Reading mutations in a minibinder against the glycerol-3-phosphate regulon repressor

The target is the glycerol-3-phosphate regulon repressor of Enterobacteriaceae, possibly just one domain of it.

Target sequence: MTIIGGRIDDSSQSCIGDHGRRLLQTIWPDLAFVSCNGWDLEKGITAPTEEKAALKRDLMANARRRILLADSSKYGAWSLFNIAPLASLTDIVTDAHLPDKTREALETLSPQLIIAD

The starting design is a 69-residue minibinder: MSDELRQSLERALRQAFPNARDVIVDVDPDDPDDPDLSAPTAIAQIAAAARRYPGARRIIIFRSARRSR

Folding the sequences together gives this model.
């Protein structure tokens, strides 16, 4: 658990673990970093359980910016439960192994596509 | 493993977001359903995102949803 800016506490466990989704509905992040089990132009970002999908939706709902951390090898995969469409993200961070055709398609969407080396 | 992952992410976040006031890092490294948060990938991705948002103050990195409440 890590706090930047001189604060160190266990609030991450209190905000997320103990009270689950209720507490996520009461915070207002500037940035929320989200991961997923698969991401796809048609199916969006998805998760293998409704509990995970709902939690990730709640995490994103109040954030000013929603940043997907996405492995390019997971593009085109999906699980049973939808989290959100790709267009609802503000940024997608992936890697240089993303095929050119996929990259070009993603660049037509509203989220900023960021290639991390 | 989780302590090393958390320390690596903390270092990266401190370097990437010097103005951050409130940072919540909630990672379950034993969750096979969320593999994109491995330390090398996540660190590189955080650094890339920081170039767009250097002034961010309140940052959350996703937690596994293993716990329901």
């Amino acid at each position: 658990m890590t706090i930047i800016g001189g604060r160190i506490d266990d609030s991450s466990q209190s905000c997320i673990g103990d009270h689950g989704r209720r507490l996520l509905q009461t915070i207002w992040p500037d940035l929320a970093f989200v991961s997923c089990n698969g991401w796809d132009l048609e199916k969006g970002i998805t998760a293998p359980t409704e509990e995970k999908a709902a939690l990730k939706r709640d995490l994103m709902a109040n954030a000013r910016r929603r940043i997907l951390l996405a492995d390019s090898s997971k593009y085109g995969a999906w699980s049973l439960f939808n989290i959100a469409p790709l267009a609802s993200l503000t940024d997608i961070v992936t890697d240089a192994h993303l095929p050119d055709k996929t990259r070009e398609a993603l660049e037509t969407l509203s989220p900023q596509l960021i290639i991390a080396d | 493993m989780s302590d090393e992952l958390r320390q690596s992410l903390e270092r990266a976040l401190r370097q990437a977001f010097p103005n951050a006031r409130d940072v919540i890092v909630d990672v379950d490294p034993d969750d096979p359903d969320d593999p994109d948060l491995s330390a090398p990938t996540a660190i590189a991705q955080i650094a890339a995102a920081a170039r767009r948002y250097p002034g961010a103050r309140r940052i959350i990195i996703f937690r596994s949803a293993r716990r329901s409440r």

All structures and effects on binding described here are predicted by computation; none has been measured at the bench.

The binder's second strand, around R58 to F62, pairs backbone to backbone with the target's D30, L31 and F33. Its second helix lies across a largely hydrophobic sheet, including target F33, I67, L69 and V93, while an acidic binder loop approaches target K52, K56 and K74. Each variant is made from, and compared with, the parent sequence, meaning the best design so far. Mutations always refer to the binder.

The variant combining V25H, P35L and F62H ranks lower than the starting design. The binder shifts, and H25, at a previously unengaged position in its first strand, forms a backbone hydrogen bond with target I4, as does binder V23. L35 reaches target L69. H62 keeps the backbone bond to target F33 and the contact with L59, but trades L55 for K56. A more polar ring may suit that leucine patch less well, though the three mutations cannot be separated.

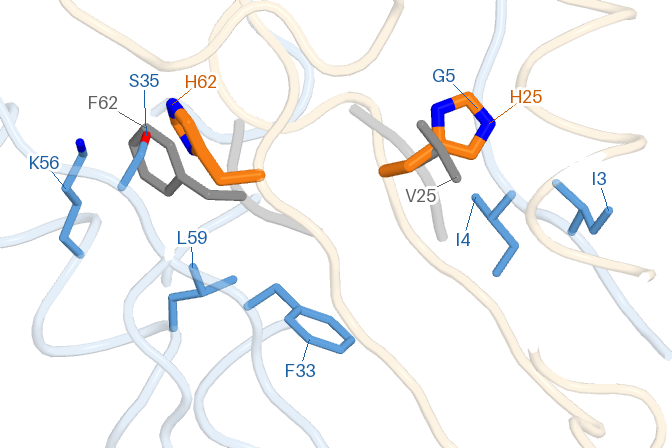
F62H and V25H near target I4, F33, K56 and L59, with old side chains in gray, new ones in orange and target residues in blue. These views use one predicted model apiece and draw its polar contacts as dashes; the text follows the consensus of the predictions, so the two can differ.

With I59N, predicted binding is about unchanged. Isoleucine in this second-strand position rests against target L31 and F33, whereas the polar asparagine touches P29 instead. As the binder resettles, its Y53 gains a hydrogen bond to target R65 and its R52 leaves target Q112. Gains and losses may offset each other. The mutation is not kept.

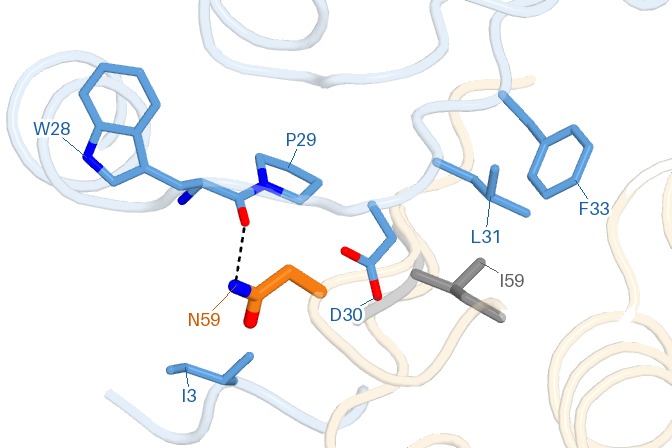
I59N with target P29, L31 and F33.

Q45N is predicted to impair binding. From the second helix, glutamine reaches target L69 and V93. Asparagine, one methylene shorter, keeps V93 and touches A116 but loses L69, and the binder moves. Since the amide group is the same, the likely issue is reach across this hydrophobic patch.

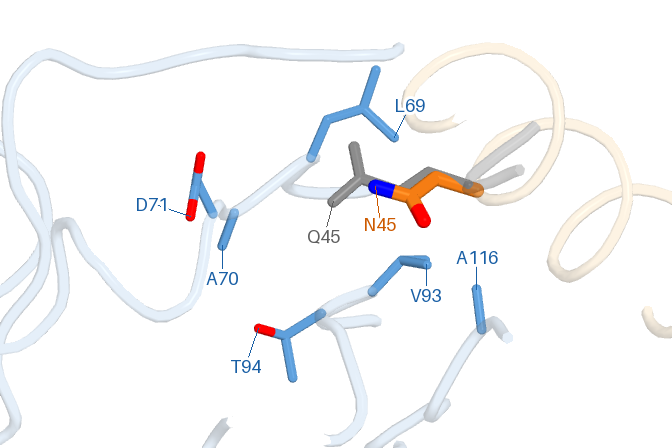
Q45N beside target L69, V93 and A116.

Together, V23W, R52K and A65E give a poorer predicted binder. The bulky W23, in the first strand, meets target M1 where valine only grazed the target's opening residues. K52 preserves arginine's contacts, including the salt bridge to target D91. In the binder's tail, E65 hardly reaches the target's K52, which alanine touched, so the opposite charges form no salt bridge. The binder also shifts, and no single cause stands out.

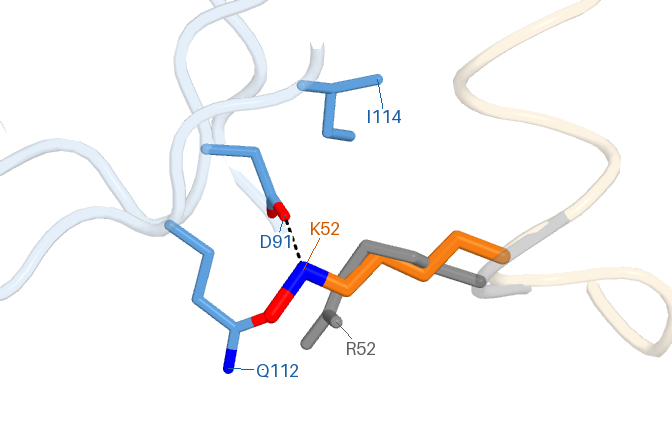
R52K with target D91, Q112 and I114.

L37A ranks about level with the parent sequence. This loop leucine only brushes target S35, and alanine makes no lasting contact, so there seems little to lose in this arrangement. The salt bridge from binder D34 to target K56 also disappears without evident cost. The parent sequence stays as it is.

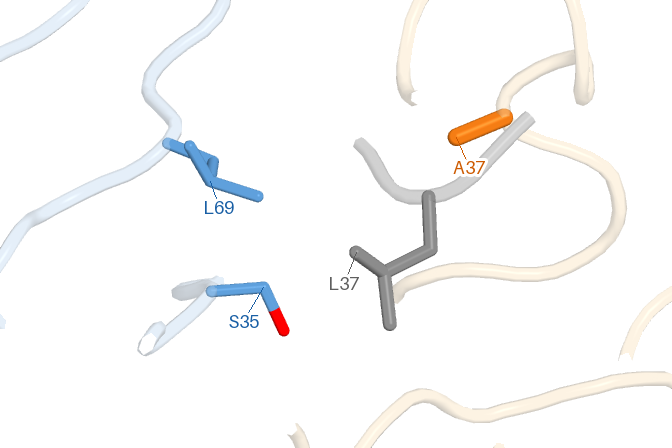
L37A near target S35 and L69.

The single mutation Y53S ranks lower. Just past the second helix, tyrosine spreads over target L31, R65, I67 and D91 and hydrogen bonds to D91. Serine retains only L31. It too has a hydroxyl, but it presumably needs the ring's length to deliver that group and the ring's breadth to cover the surrounding surface.

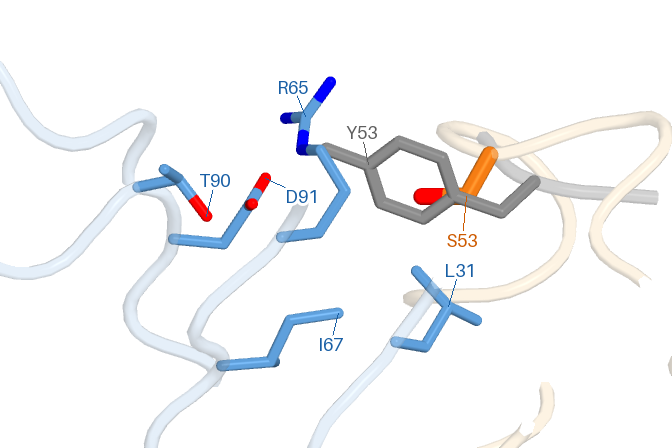
Y53S among target L31, R65, I67 and D91.

Combining E10G, Q45E and F62Y is predicted to impair binding, and the binder docks differently. G10 gives up a faint contact with target I4 and may loosen the first helix. E45 leaves target L69 and V93, a nonpolar surface with little to offer a carboxylate. Y62 still touches target L55 and L59, adds G20 and L24, and hydrogen bonds to the backbone of G17, but its pairing with F33 is gone. Any of these could contribute.

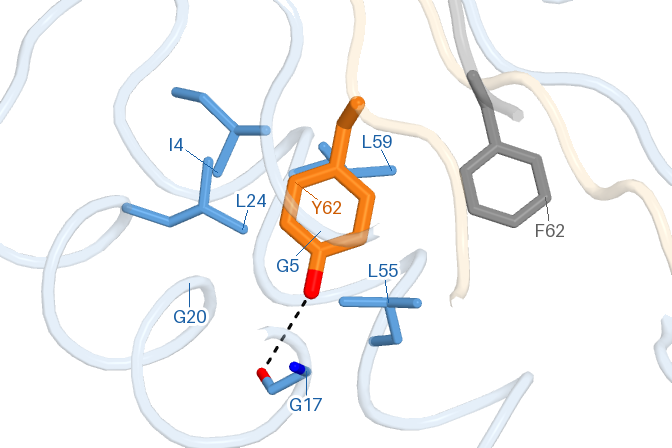
F62Y with target G17, G20, L24, L55 and L59, the old binder laid onto the new pose.

R52K on its own leaves the ranking essentially unchanged and is not adopted. Lysine keeps the salt bridge to target D91, lies against Q112 and I114, and adds a hydrogen bond to Q112. Either long, positive side chain appears to serve at this helix position, which points to V23W or A65E as the likelier trouble in the earlier combination.

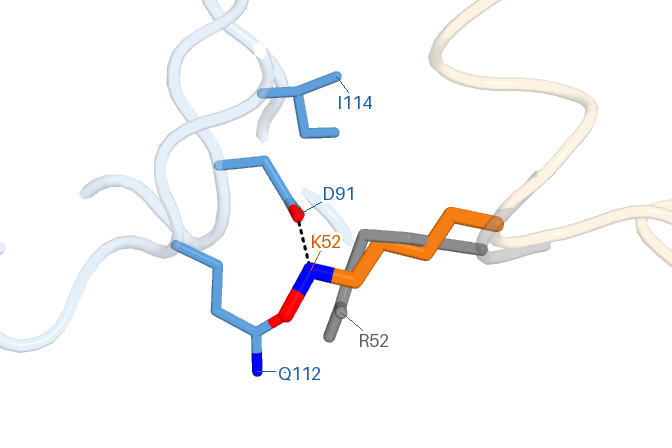
R52K alone, facing target D91, Q112 and I114.

A variant carrying R14V, A44W and F62L is a poorer predicted binder. R14 and A44, one in each helix, scarcely met the target, and their replacements find no stable partner, even with tryptophan's size. L62 stays against target L55 and L59 but loses the backbone bond to F33. The binder shifts, parting its D34 from target K56 and its R52 from Q112. The cost cannot be assigned to one mutation.

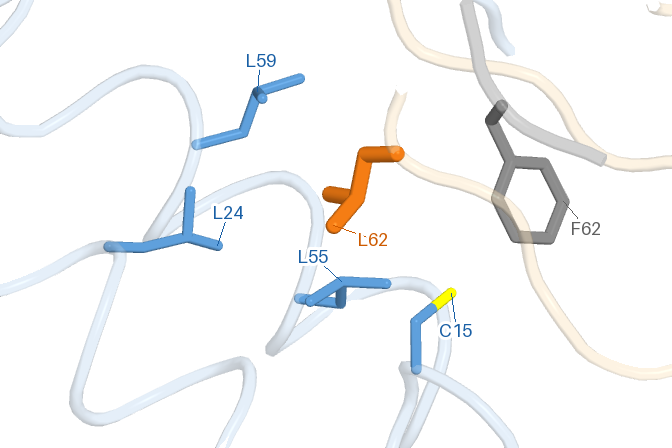
F62L by target L55 and L59, the old binder laid onto the new pose.

I59V ranks below the parent sequence. Valine is one carbon smaller, yet still touches target L31 and F33. The salt bridge between binder D34 and target K56 is lost, but that also happened harmlessly with L37A. Given that the more drastic I59N was tolerated, the contacts do not explain this result.

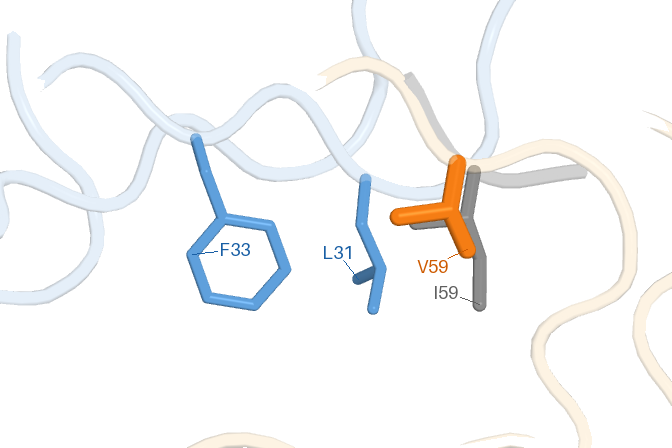
I59V against target L31 and F33.

For I60T, the prediction is much the same as for the parent sequence, which is retained. Threonine keeps the backbone bonds to target L31 and F33 and the contact with P29, but loses L59. With a shift of the binder, its F62 leaves target L55 and its Y53 bonds to target R65. Threonine, branched like isoleucine, suits a strand, so preserved pairing may be why it is tolerated.

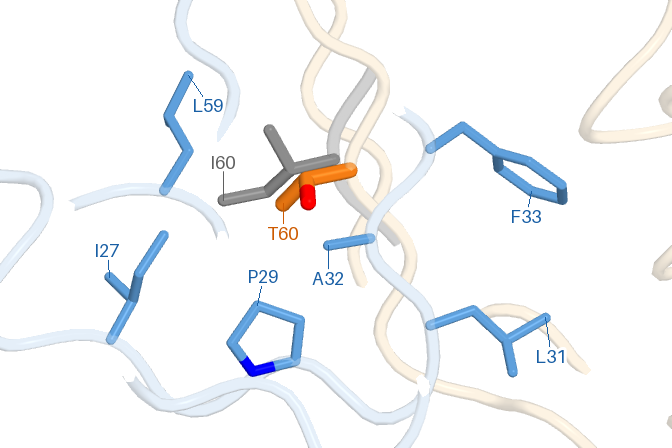
I60T with target P29, L31, F33 and L59.

V25S, Q45K and I59A jointly rank lower. S25 only skims target I4, and the small A59 nearly loses touch with target L31 and F33. K45 extends over target L69, A70, V93 and T94, more than glutamine covered, but brings a charge to a largely nonpolar patch. That charge or the space left at position 59 could be responsible.

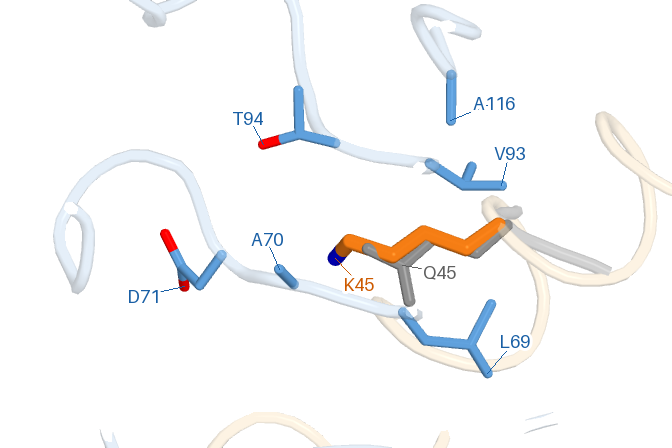
Q45K over target L69, A70, V93 and T94.

Q45M is predicted to improve binding and is carried into the parent sequence. Methionine keeps target L69 and V93 and adds T94. The binder adjusts so that its L37 meets target L69, its D36 hydrogen bonds to S35 and its R6 touches G6. Methionine offers glutamine's reach without a polar tip. A preference for a long, uncharged, hydrophobic side chain would fit the asparagine, glutamate and lysine variants too.

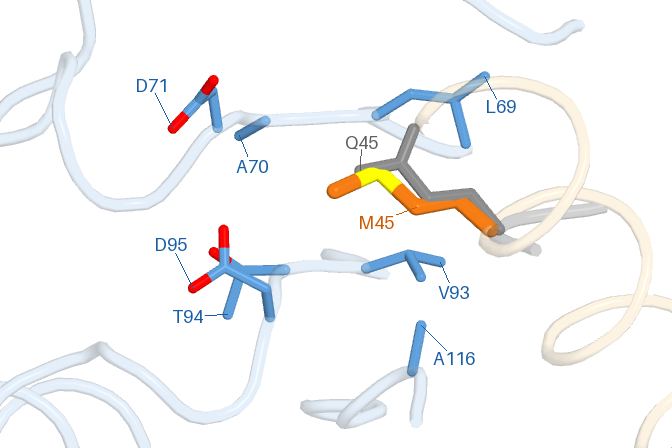
Q45M beside target L69, V93 and T94.

Adding N19G, I60V and R66P yields a poorer predicted binder. Loop position 19 is out of contact before and after. V60 preserves the strand pairing and touches target P29 and L59, but loses A32, which isoleucine reaches in this parent sequence. P66 in the tail gains target N37 and P48. Elsewhere, binder R58 loses its salt bridge to target D30, and binder R6 leaves G6. Since threonine was tolerated at position 60, blaming the smaller valine alone would be unsafe.

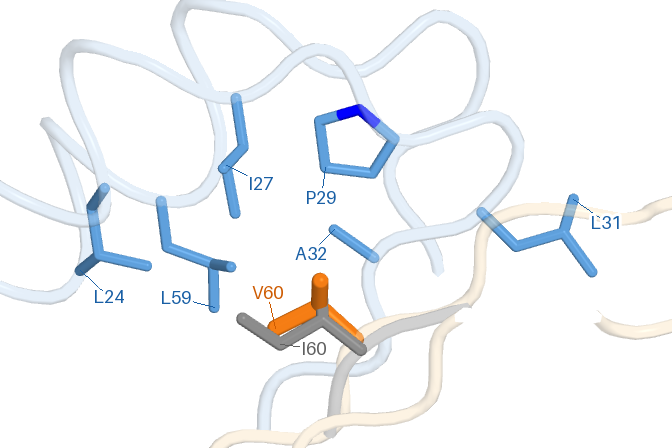
I60V near target P29, A32 and L59.

The combination of D26P, D28Y and F62I ranks higher, and all three join M45 in the parent sequence. In the first strand, P26 gives up aspartate's contact with target I16 and only grazes I4 and G6. Y28 lies against target K52, which aspartate hardly reached; an aromatic ring can cover a lysine's hydrocarbon stem. I62 keeps target L55 and L59 but loses I16 and the backbone bond to F33. Binder I46 gains target F33, while binder R6 leaves G6. Leucine at position 62 made the same contacts in a lower-ranked variant, so those contacts alone do not explain the gain, and the credit belongs to the set.

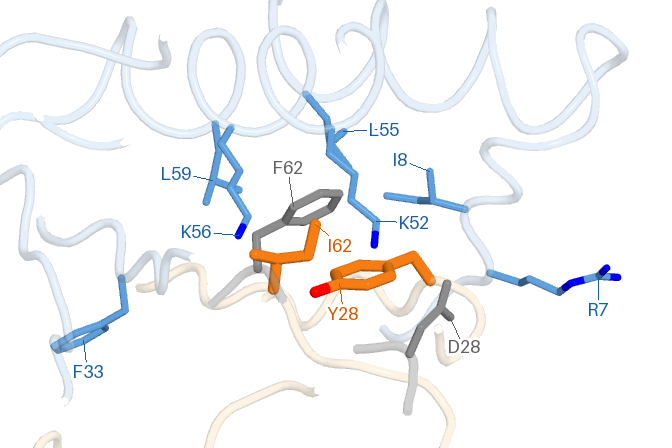
F62I and D28Y with target F33, K52, L55 and L59.

With A49G, I60M and I61P, the variant ranks far lower. No reliable bound arrangement emerges, so only the old contacts can guide us. A49 sat against target F33 and I67, I60 paired with L31 and F33, and I61 touched F33. Glycine tends to destabilize helices, and proline lacks a backbone NH and distorts strands, so both elements covering target F33 may be disrupted at once.

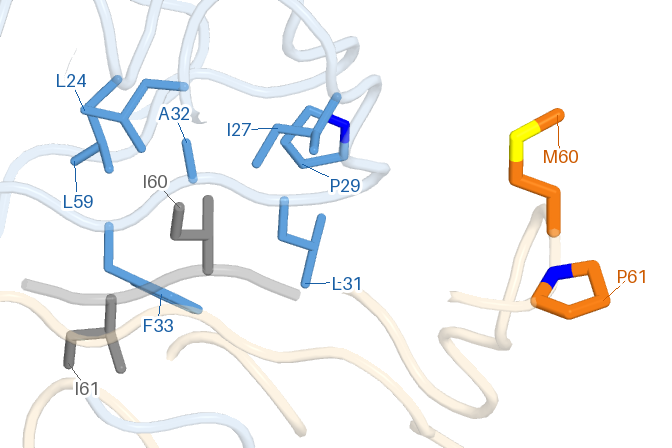
I60M and I61P near target L31, F33 and L59, the variant laid onto the earlier design's pose.

A20F, D22L and Y28K together are predicted to impair binding severely. F20 loses alanine's contact with target M1, which L22 now touches. K28 abandons target K52 for S14, plausibly because like charges repel. The binder shifts, making new first-strand contacts with target M1, I4 and I16, but its D31 loses the salt bridge to target K52 and its D34 the hydrogen bond to N37. Disturbing this loop may matter, although no mutation is isolated.

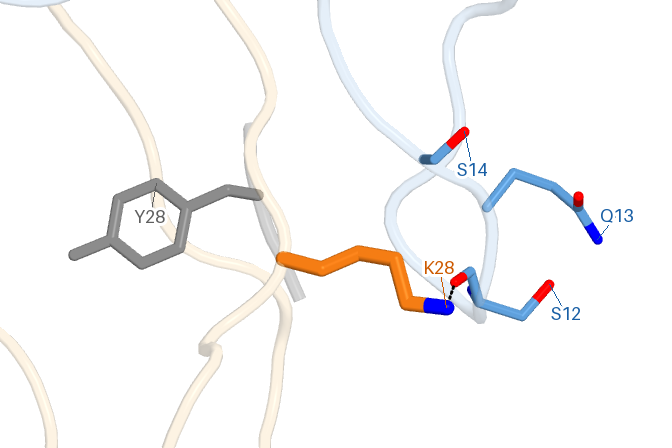
Y28K near target S12, Q13 and S14, the old binder laid onto the new pose.

D36Q, A42W and Y53K make a much poorer predicted binder, whose position on the target cannot be modelled with confidence. In the parent sequence, D36 hydrogen bonds to target S35, A42 sits just within reach of L69, and Y53 covers L31, R65, I67 and D91. Tryptophan might crowd the helix against the sheet, and lysine replaces a broad ring with a charge near target R65. Losing tyrosine was already costly in Y53S, but the other mutations may add to the damage.

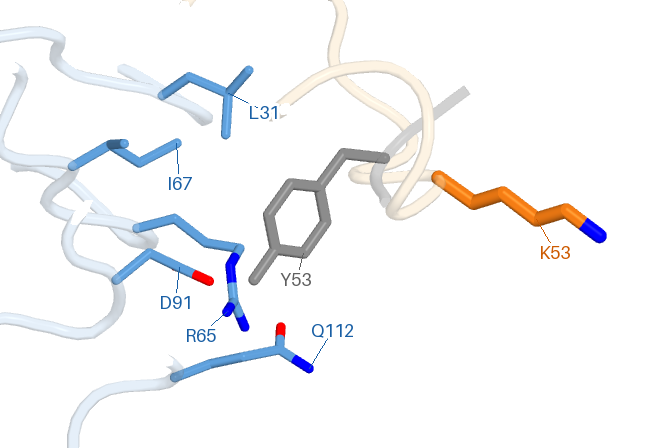
Y53K among target L31, R65, I67 and D91.

The best design overall carries D26P, D28Y, Q45M and F62I, ranks far higher than the start, and has a confidently predicted interface.

Final sequence: MSDELRQSLERALRQAFPNARDVIVPVYPDDPDDPDLSAPTAIAMIAAAARRYPGARRIIIIRSARRSR

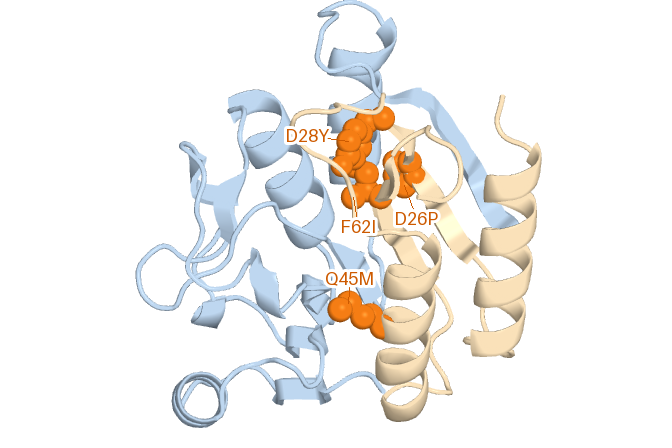
The whole final complex, with the target in pale blue, the binder in pale orange and side chains that differ from the start as orange spheres.

The predictions favor a binder that pairs with the target along two strand edges. In the final model, binder R58 and I60 bond to the backbone of target D30, L31 and F33, while binder R21, V23, V25 and V27 bond to target T2, I4 and G6. Between these edges, binder F17, I46, A49, I59 and I61 gather around target F33.

The clearest side-chain preferences are a long, uncharged, hydrophobic residue at binder position 45, over target L69, V93 and T94, and tyrosine at 53, covering target L31 and I67 and bonding to D91. Arginine and lysine both serve at 52, and threonine is tolerated at 60, while position 59 follows no simple rule. Proline at 26, tyrosine at 28 against target K52, and isoleucine at 62 against target L55 and L59 are favored as a group, with binder D31 and D34 supplying negative charge to target K52.

The predictions argue against shortening the side chains at 45 or 53, and against valine at 59. More tentatively, since these come from combined mutations, they discourage a charge at 45, lysine at 28 or 53, glycine at 49 and proline within the second strand.